# Mutating a minibinder against a YceI-like protein

The target is a lipid/polyisoprenoid-binding YceI-like domain-containing protein from Paracoccaceae.

Target sequence: MSRIFLSLVFLVSTLLAAHAKPVRYLLEANKSSVGFVYHFNGAPTKGTMPVTSADLTIDFAALHKTTVRISLNVRKARAGFIFATQALREKSVLDVANHPQIRFSSTKVSRTATGARVVGMVTIRGVTNPLTLNAVFYRQKGSAPKDLSKLSILLTGSISRLAFGAAGYPKLVGDRIDLRILARIRQME

Starting minibinder, 90 residues: MSEVLEYIKEMLKIVRAIVKDDEVVERTKRELEDGAKNDPDKFYQYALGMLAYAKNKAKEAGGKIGERNMKELKIEEKDMNEAYKILKAQ

Backbone model:
């Protein structure tokens, strides 16, 4: 066997070893919403909280390599009614003077039938607890099936406010807080 | 309707005593007036929330809201119930 044939086979084999890599995404904060729903005297009420920062690295071929880190601005949180927004800042609720940010860091990301399950740790009011978010991915309308350059992600989950010490107004405010996050993201590269 | 407007005036005195932000006071006025005209359920929920907030602030200040004692307030939960009945009858 000539040295030329052996060299050609080796070159072809090394070229086929290329693998997909995680892609970094930027959050389009002005097109995204971080929403929560709480019960005020039994009625569902919507609040919002702006994003301070987001680090999003997504590997759609290997979701377990995906990382998500998000920081929210509690100082600019709104709870629907102006009084509820003022009360949100109190020591017995979110204690904004001492805890001006909420942070989430993923620990495990796995594929589901409708998108992904994002397991991680959330820190609210200085207390850290597990949180699982369900994610559904949407491509830009009219885009090619493999075009992942712009995406919308609907994330849902729930928390107990009492689990974070946010126990103020127990006769008026329910324990369960439902999370609904619309993240509009674009590929950096 | 004139009785509800009087309740709104008394609620705004409480809000002004608690907060030093003119934008918050003006938004409160608009939300109460809009609720009274257009959405009695929203008015009621808003008014109850305001009184709960005021009670907590007064508790932090030894029972006072601005220059007044809590016992001197002209607006109680029963007054909000009455305002709600008036609005629902329209």
């Amino acid at each position: 066997m000539s040295r030329i044939f052996l060299s050609l086979v080796f070159l072809v084999s090394t070229l086929l070893a290329a693998h997909a890599k995680p892609v970094r995404y930027l959050l389009e904060a002005n097109k995204s919403s971080v929403g929560f729903v709480y019960h005020f005297n039994g009625a569902p009420t919507k609040g919002t909280m702006p994003v301070t920062s987001a680090d999003l690295t997504i590997d759609f071929a290997a979701l377990h390599k995906t990382t998500v880190r998000i920081s929210l601005n509690v100082r600019k949180a709104r709870a629907g009614f102006i009084f509820a927004t003022q009360a949100l800042r109190e020591k017995s609720v979110l204690d904004v003077a001492n805890h001006p940010q909420i942070r989430f860091s993923s620990t495990k990301v796995s594929r589901t039938a409708t998108g992904a399950r994002v397991v991680g740790m959330v820190t609210i009011r200085g207390v850290t607890n597990p949180l699982t978010l369900n994610a559904v991915f949407y491509r830009q309308k009219g885009s090619a099936p493999k075009d992942l350059s712009k995406l919308s992600i609907l994330l849902t989950g729930s928390i107990s406010r009492l689990a974070f010490g946010a126990a103020g107004y127990p006769k008026l405010v329910g324990d369960r807080i439902d999370l609904r996050i619309l993240a509009r993201i674009r590929q950096m590269e | 309707m004139s009785e509800v407007l009087e309740y709104i005036k008394e609620m705004l005195k409480i809000v002004r005593a608690i907060v030093k932000d003119d934008e918050v006071v003006e938004r409160t006025k608009r939300e109460l007036e809009d609720g009274a005209k257009n959405d009695p359920d929203k008015f009621y929920q808003y008014a109850l929330g305001m009184l709960a907030y005021a009670k907590n602030k007064a508790k932090e200040a030894g029972g006072k809201i601005g220059e007044r004692n809590m016992k001197e307030l002209k607006i109680e939960e029963k007054d909000m119930n009455e305002a709600y009945k008036i609005l629902k009858a329209q």

The site was rich in aromatic side chains. It included the target's F40 on a strand, I82, F83, Q86 and A87 in a helical stretch, and F81, E90 and Y169 in loops. The binder faced it mainly with helix 3, with further contacts from helices 1 and 2.

Each round mutated the best design so far, called the reference, and was compared with it. All structures and binding effects here were computed, not measured.

## Round 1: Y53W/N56H

With Y53W/N56H, predicted binding stayed about the same. In helix 3, the binder's Y53 had lain against the target's F83, Q86, A87 and E90, whereas tryptophan touched F83 and Y169. Histidine at 56 stayed against the target's Y169 but lost the asparagine's hydrogen bond to it. The pair was not kept.

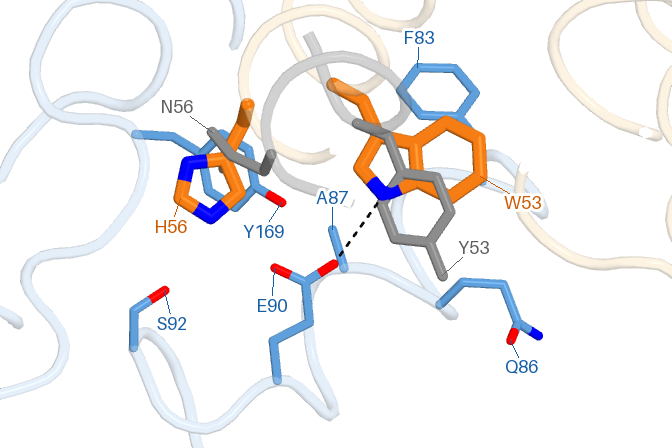
Y53W/N56H near the target's F83, E90 and Y169, with old side chains in gray, new ones in orange and target residues in blue. In every panel, a dashed line is a polar contact in that particular model; some don't hold up in repeat predictions, and the text doesn't count them.

## Round 2: Q45R

Q45R left the modelled interaction essentially unchanged. The helix 3 glutamine had rested on the target's F40 and F81, and arginine kept F40 while trading F81 for A43. Both side chains can lay their carbon chains along a ring, which may explain the tie. Glutamine stayed.

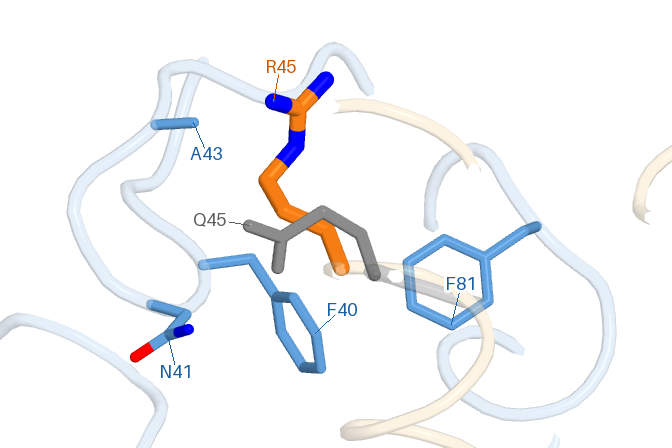
Q45R beside the target's F40, A43 and F81.

## Round 3: M50F

The M50F variant was predicted to bind about as tightly as the reference. Both residues at this helix 3 position touched the target's F83, although the binder's V15 lost contact with that ring. One hydrophobic side chain apparently served as well as the other, and methionine was retained.

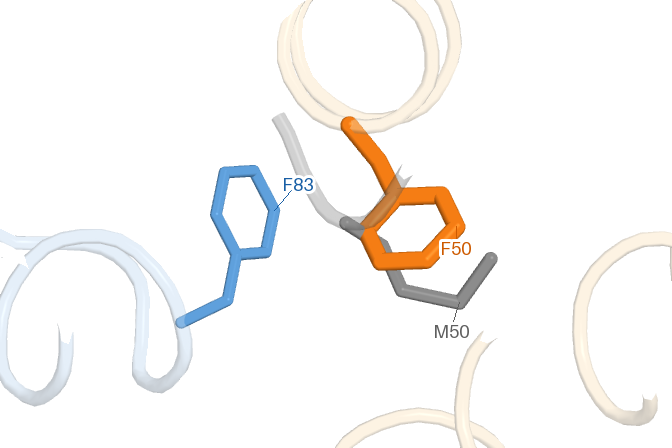
M50F next to the target's F83.

## Round 4: M50F/A52E

Combining M50F with A52E also made no real difference to predicted binding. F50 again met the target's F83, while position 52 in helix 3 exchanged the target's Y169 for L172. Since M50F alone was neutral, the glutamate seemed to be tolerated. Neither was adopted.

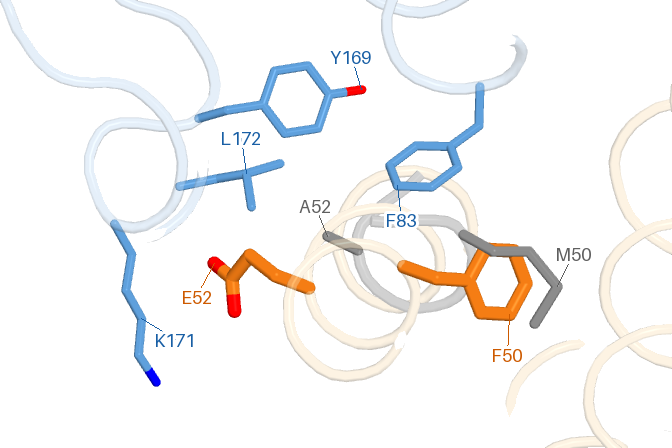
M50F/A52E with the target's F83, Y169, K171 and L172.

## Round 5: M50K

M50K made the modelled interaction much weaker. The variant could not be placed reliably on the target, so its contacts are unknown. Methionine and phenylalanine had both offered the target's F83 a nonpolar surface, and burying a charge there was probably costly.

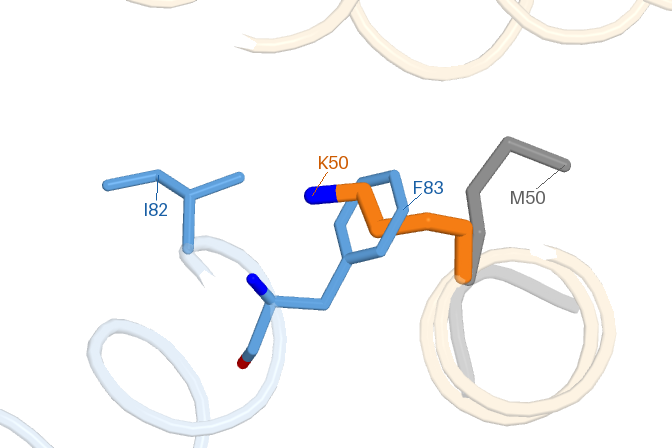
M50K laid onto the earlier design's pose, near the target's I82 and F83.

## Round 6: Y53E

Predicted binding fell sharply with Y53E, and no trustworthy arrangement of the complex emerged. Glutamate removed the ring that had covered the target's F83 and A87. It may also have put a negative charge close to the target's E90.

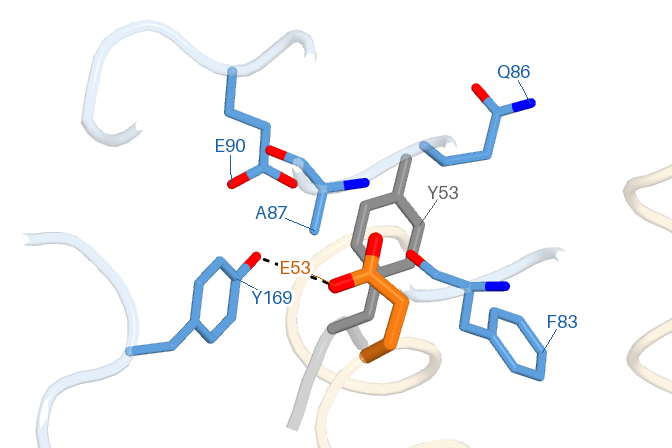
Y53E among the target's F83, Q86, A87 and E90.

## Round 7: Y46H/G49D

The Y46H/G49D design was predicted to bind more weakly, and its position on the target was uncertain. In helix 3, Y46 had leaned on the target's F81 and G49 had grazed F40. A smaller, more polar ring or a new charge among phenylalanines could each be unfavorable, but the two effects could not be separated.

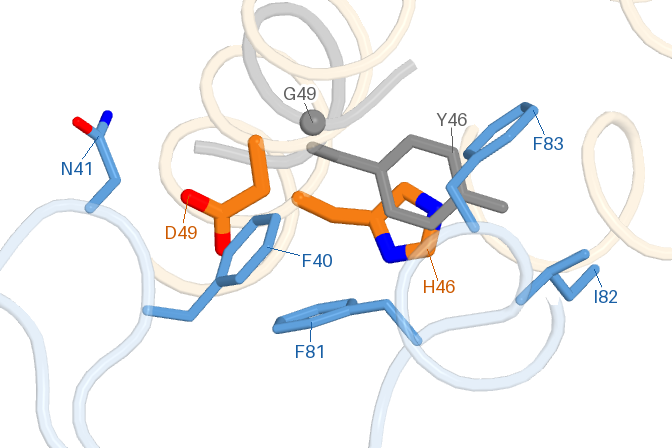
Y46H/G49D facing the target's F40, F81 and F83.

## Round 8: L48R

L48R had little effect on the modelled interaction. This helix 3 leucine only brushed the target's N41 and L172, and arginine kept just a light touch on N41. The position seemed peripheral enough to accept a charge. The reference stayed as it was.

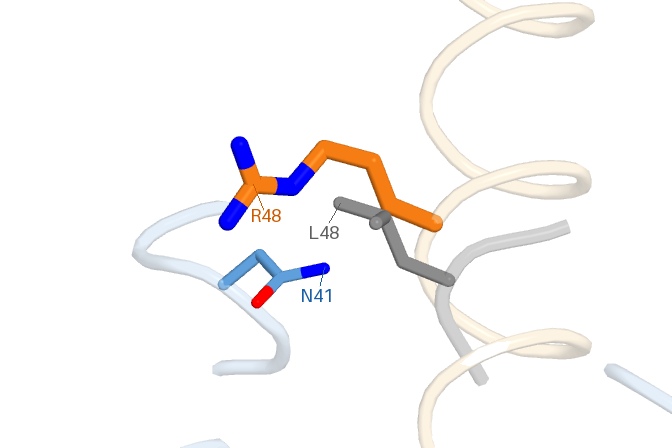
L48R beside the target's N41.

## Round 9: Y53Q

With Y53Q, the modelled interaction got weaker, and the binder had no dependable placement. Glutamine is uncharged, so repulsion was unlikely to be the whole problem with Y53E. Both mutations removed a broad aromatic surface from beside the target's F83.

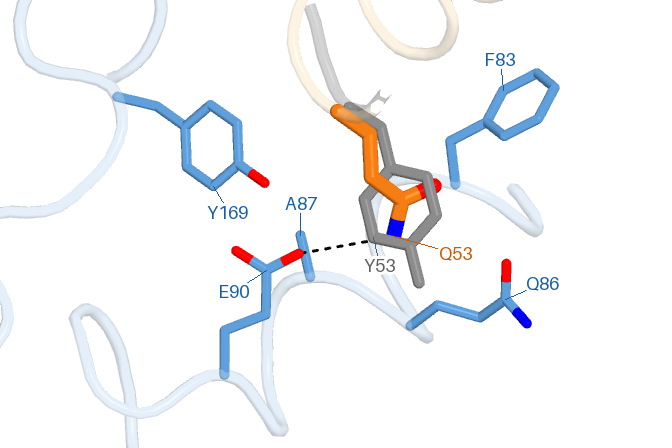
Y53Q near the target's F83, Q86, A87 and E90.

## Round 10: V25I/N69W

V25I/N69W was predicted to bind more tightly and became the new reference. Neither position 25 in helix 2 nor position 69 in helix 4 touched the target consistently, before or after, so the contacts do not explain the gain. Larger hydrophobic residues might have improved the binder's own packing, but neither mutation was tried alone.

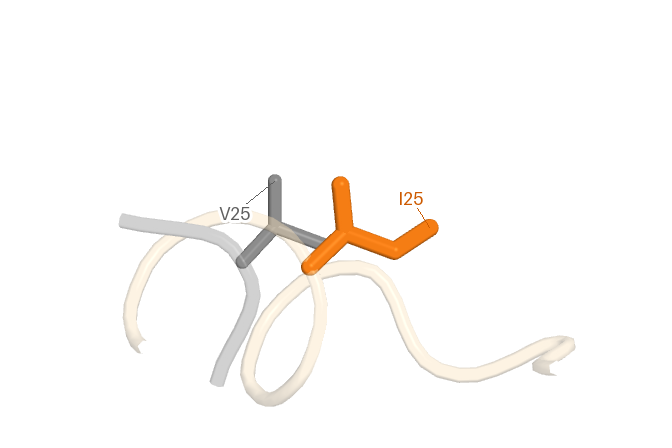
V25I, with no target residue close enough to be drawn.

## Round 11: Y7K

Y7K strengthened the modelled interaction and was carried forward. Position 7 in helix 1 had no persistent target contact as either residue. Elsewhere, the binder's V24 gained contact with the target's I82, while the binder's L48 left the target's N41. Any benefit was presumably indirect, and these shifts do not establish its cause.

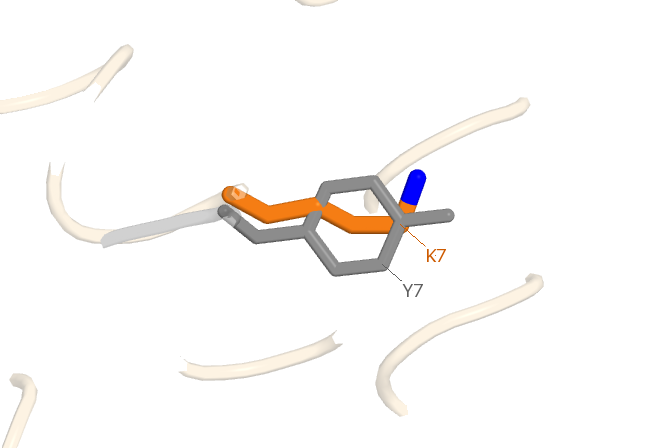
Y7K, with no target residue near enough to appear.

## Round 12: K57P

The K57P variant was predicted to bind far more weakly, with no convincing docked structure. The lysine, which formed a salt bridge with the target's E90 in the starting design, only grazed it in this reference. Proline lacks the backbone NH that a helix needs, so distortion of helix 3 was a likelier cause than the lost contact.

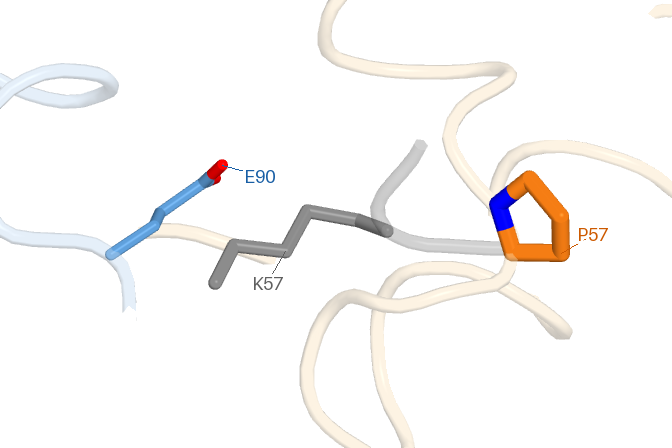
K57P laid onto the earlier design's pose, by the target's E90.

## Round 13: R27F/Q45F

R27F/Q45F greatly weakened the modelled interaction and left the binding geometry unresolved. The binder's R27, in helix 2, had lain against the target's I82. Its Q45 had touched the target's F40 and F81 and hydrogen-bonded to the target's T45. Phenylalanine cannot make that bond, and rigid rings may fit poorly where flexible chains had been, though either mutation could have been responsible.

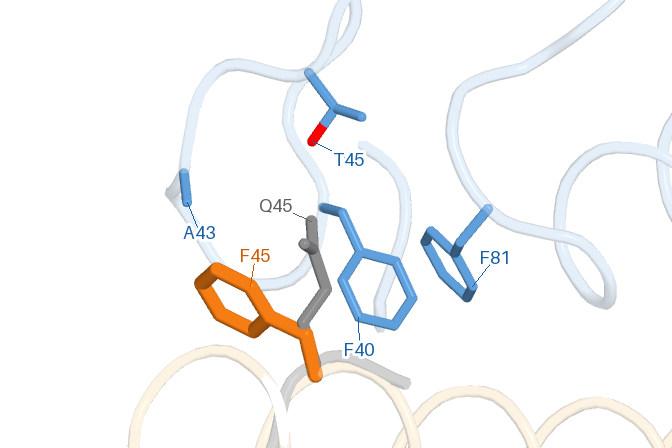
Q45F with the target's F40, A43, T45 and F81.

## Round 14: A52G/N56D

For A52G/N56D, predicted binding was much weaker and the complex could not be modelled with confidence. The binder's A52 and N56 had both touched the target's Y169, and in this reference N56 hydrogen-bonded to the target's E90. Aspartate could repel E90, while glycine removes a methyl group and tends to loosen helices. Their separate contributions are unknown.

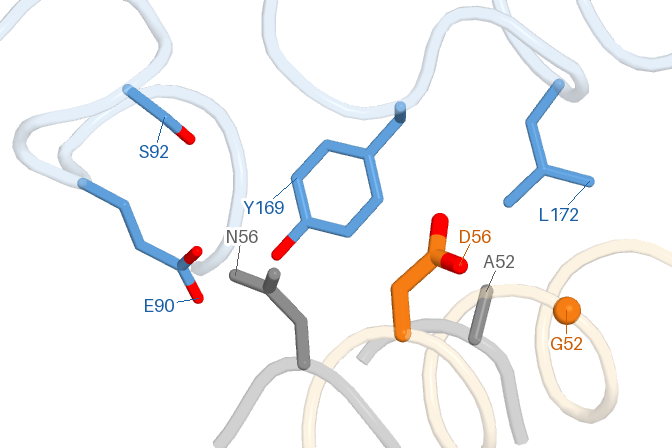
A52G/N56D near the target's E90, Y169 and L172.

## Round 15: Y53W

On its own, Y53W was predicted to bind more weakly. Tryptophan kept the target's F83 and A87 and hydrogen-bonded to E90, but lost Q86. The binder's V15 and T28 also came away from the target's F83, and its V24 from I82, suggesting that the larger ring shifted helices 1 and 2 off the site. The tie in round 1 involved a different reference and included N56H, so tryptophan's effect may depend on its surroundings.

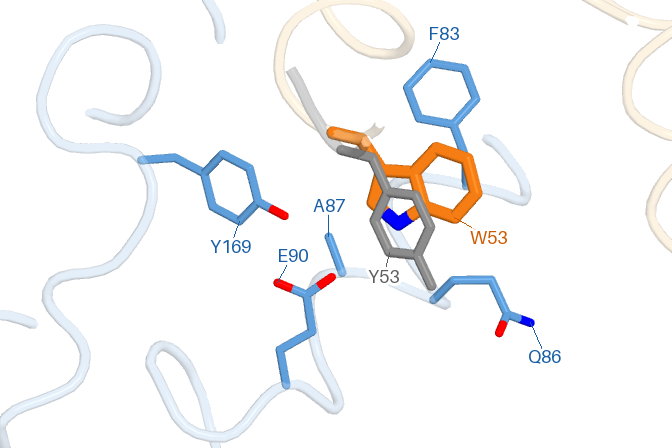
Y53W against the target's F83, Q86, A87 and E90.

## Round 16: Y53R

The modelled interaction got much weaker with Y53R. Arginine formed a salt bridge with the target's E90 and touched F83, Q86 and Y169, but gave up A87. Again the binder's V15, V24 and T28 lost their target contacts. A favorable charge pair apparently could not replace the fit of tyrosine.

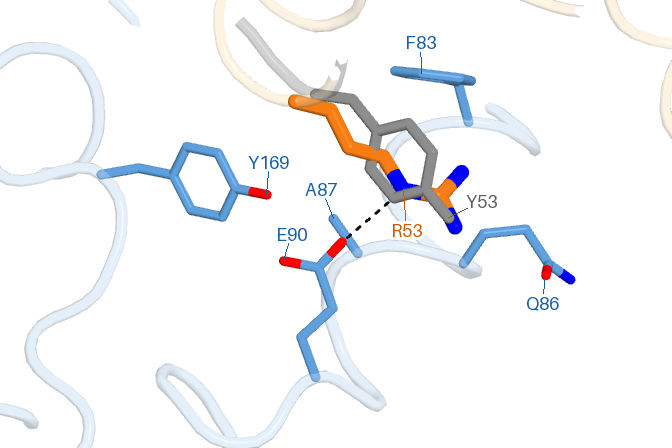
Y53R with the target's F83, Q86, E90 and Y169.

## Round 17: K64E

K64E was predicted to bind much more tightly and became the reference. Neither residue at this helix 4 position made lasting contact with the target. Elsewhere, the binder's V19 and V24 gained the target's F83 and its L48 regained N41, while V24 left I82 and N56 lost its hydrogen bond to E90. The charge reversal may have steadied the binder and improved its seating around F83, but the contacts do not show how.

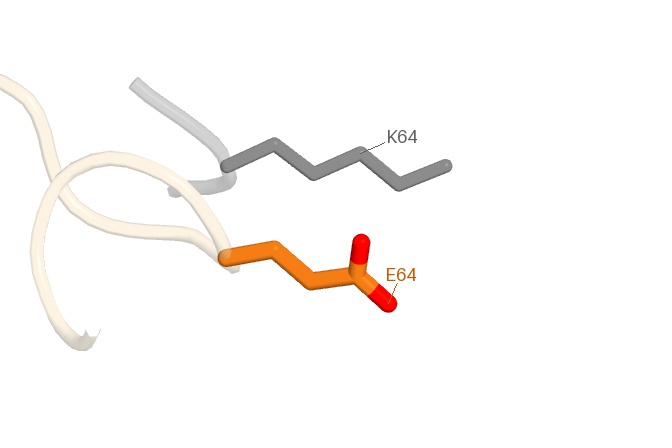
K64E, with no target residue within drawing range.

## Round 18: G49V

With G49V, predicted binding became far weaker. Glycine had only skimmed the target's F40, F81 and F83, whereas valine pressed against them and reached A84. Meanwhile, the binder's E31 lost its packing and backbone hydrogen bond with the target's I82, and its L48 lost N41. Valine probably acted as a wedge where glycine allowed a close approach. Crowding could also have contributed when G49D was tried with Y46H.

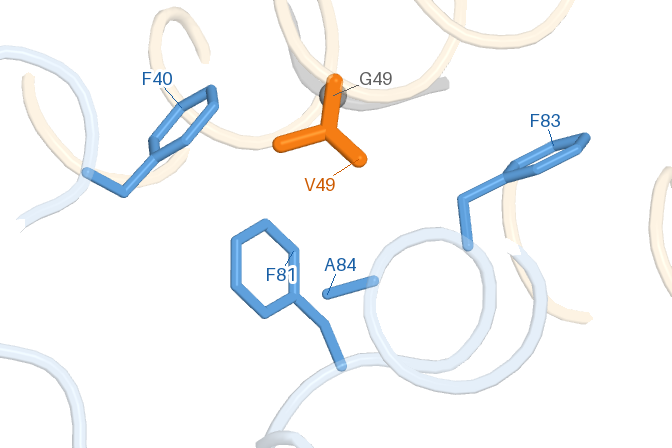
G49V among the target's F40, F81, F83 and A84.

## The final design

The best design came from round 17 and carried Y7K/V25I/K64E/N69W. It was predicted to bind much more tightly than the start, with a confidently modelled interface.

Final sequence: MSEVLEKIKEMLKIVRAIVKDDEVIERTKRELEDGAKNDPDKFYQYALGMLAYAKNKAKEAGGEIGERWMKELKIEEKDMNEAYKILKAQ

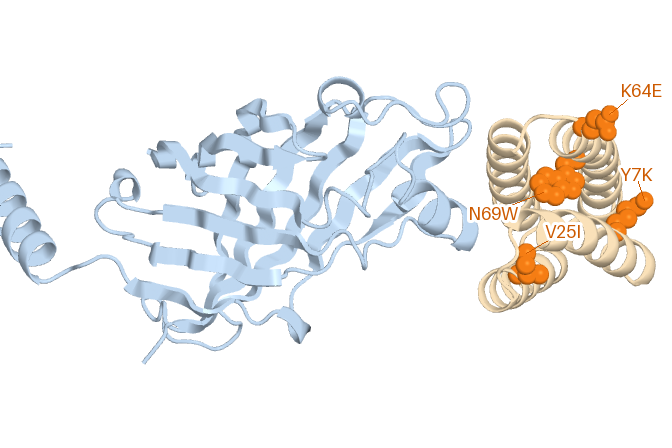
The final complex, with the target in pale blue, the binder in pale orange and side chains that differ from the start as orange spheres.

## What this target wants from a binder

The predictions favor a largely nonpolar cradle for the target's F83, formed here by the binder's V15, V19, V24, T28, M50 and Y53. Position 50 accepted methionine or phenylalanine. At 53, no replacement beat tyrosine, which also spanned the target's Q86, A87 and E90. At 49, glycine appeared to leave needed room for the target's phenylalanines.

Around that center, the final model placed the binder's Y46 on the target's F81, R27 on I82, and A52 on Y169. Polar side chains supplied hydrogen bonds, from the binder's Q45 to the target's T45, E31 to the I82 backbone, and N56 to Y169. The binder's K57 paired with the target's E90. These roles are less certain, since most were not tested singly, and positions 45 and 48 both tolerated arginine.

The predictions argue against lysine at binder position 50, charged or smaller polar residues at 53, added bulk at 49 and proline within helix 3. An extra contact or salt bridge did not help when neighboring contacts were lost. Every predicted gain came from positions without steady target contact, so the results favor preserving this binding face while exploring the scaffold that holds it.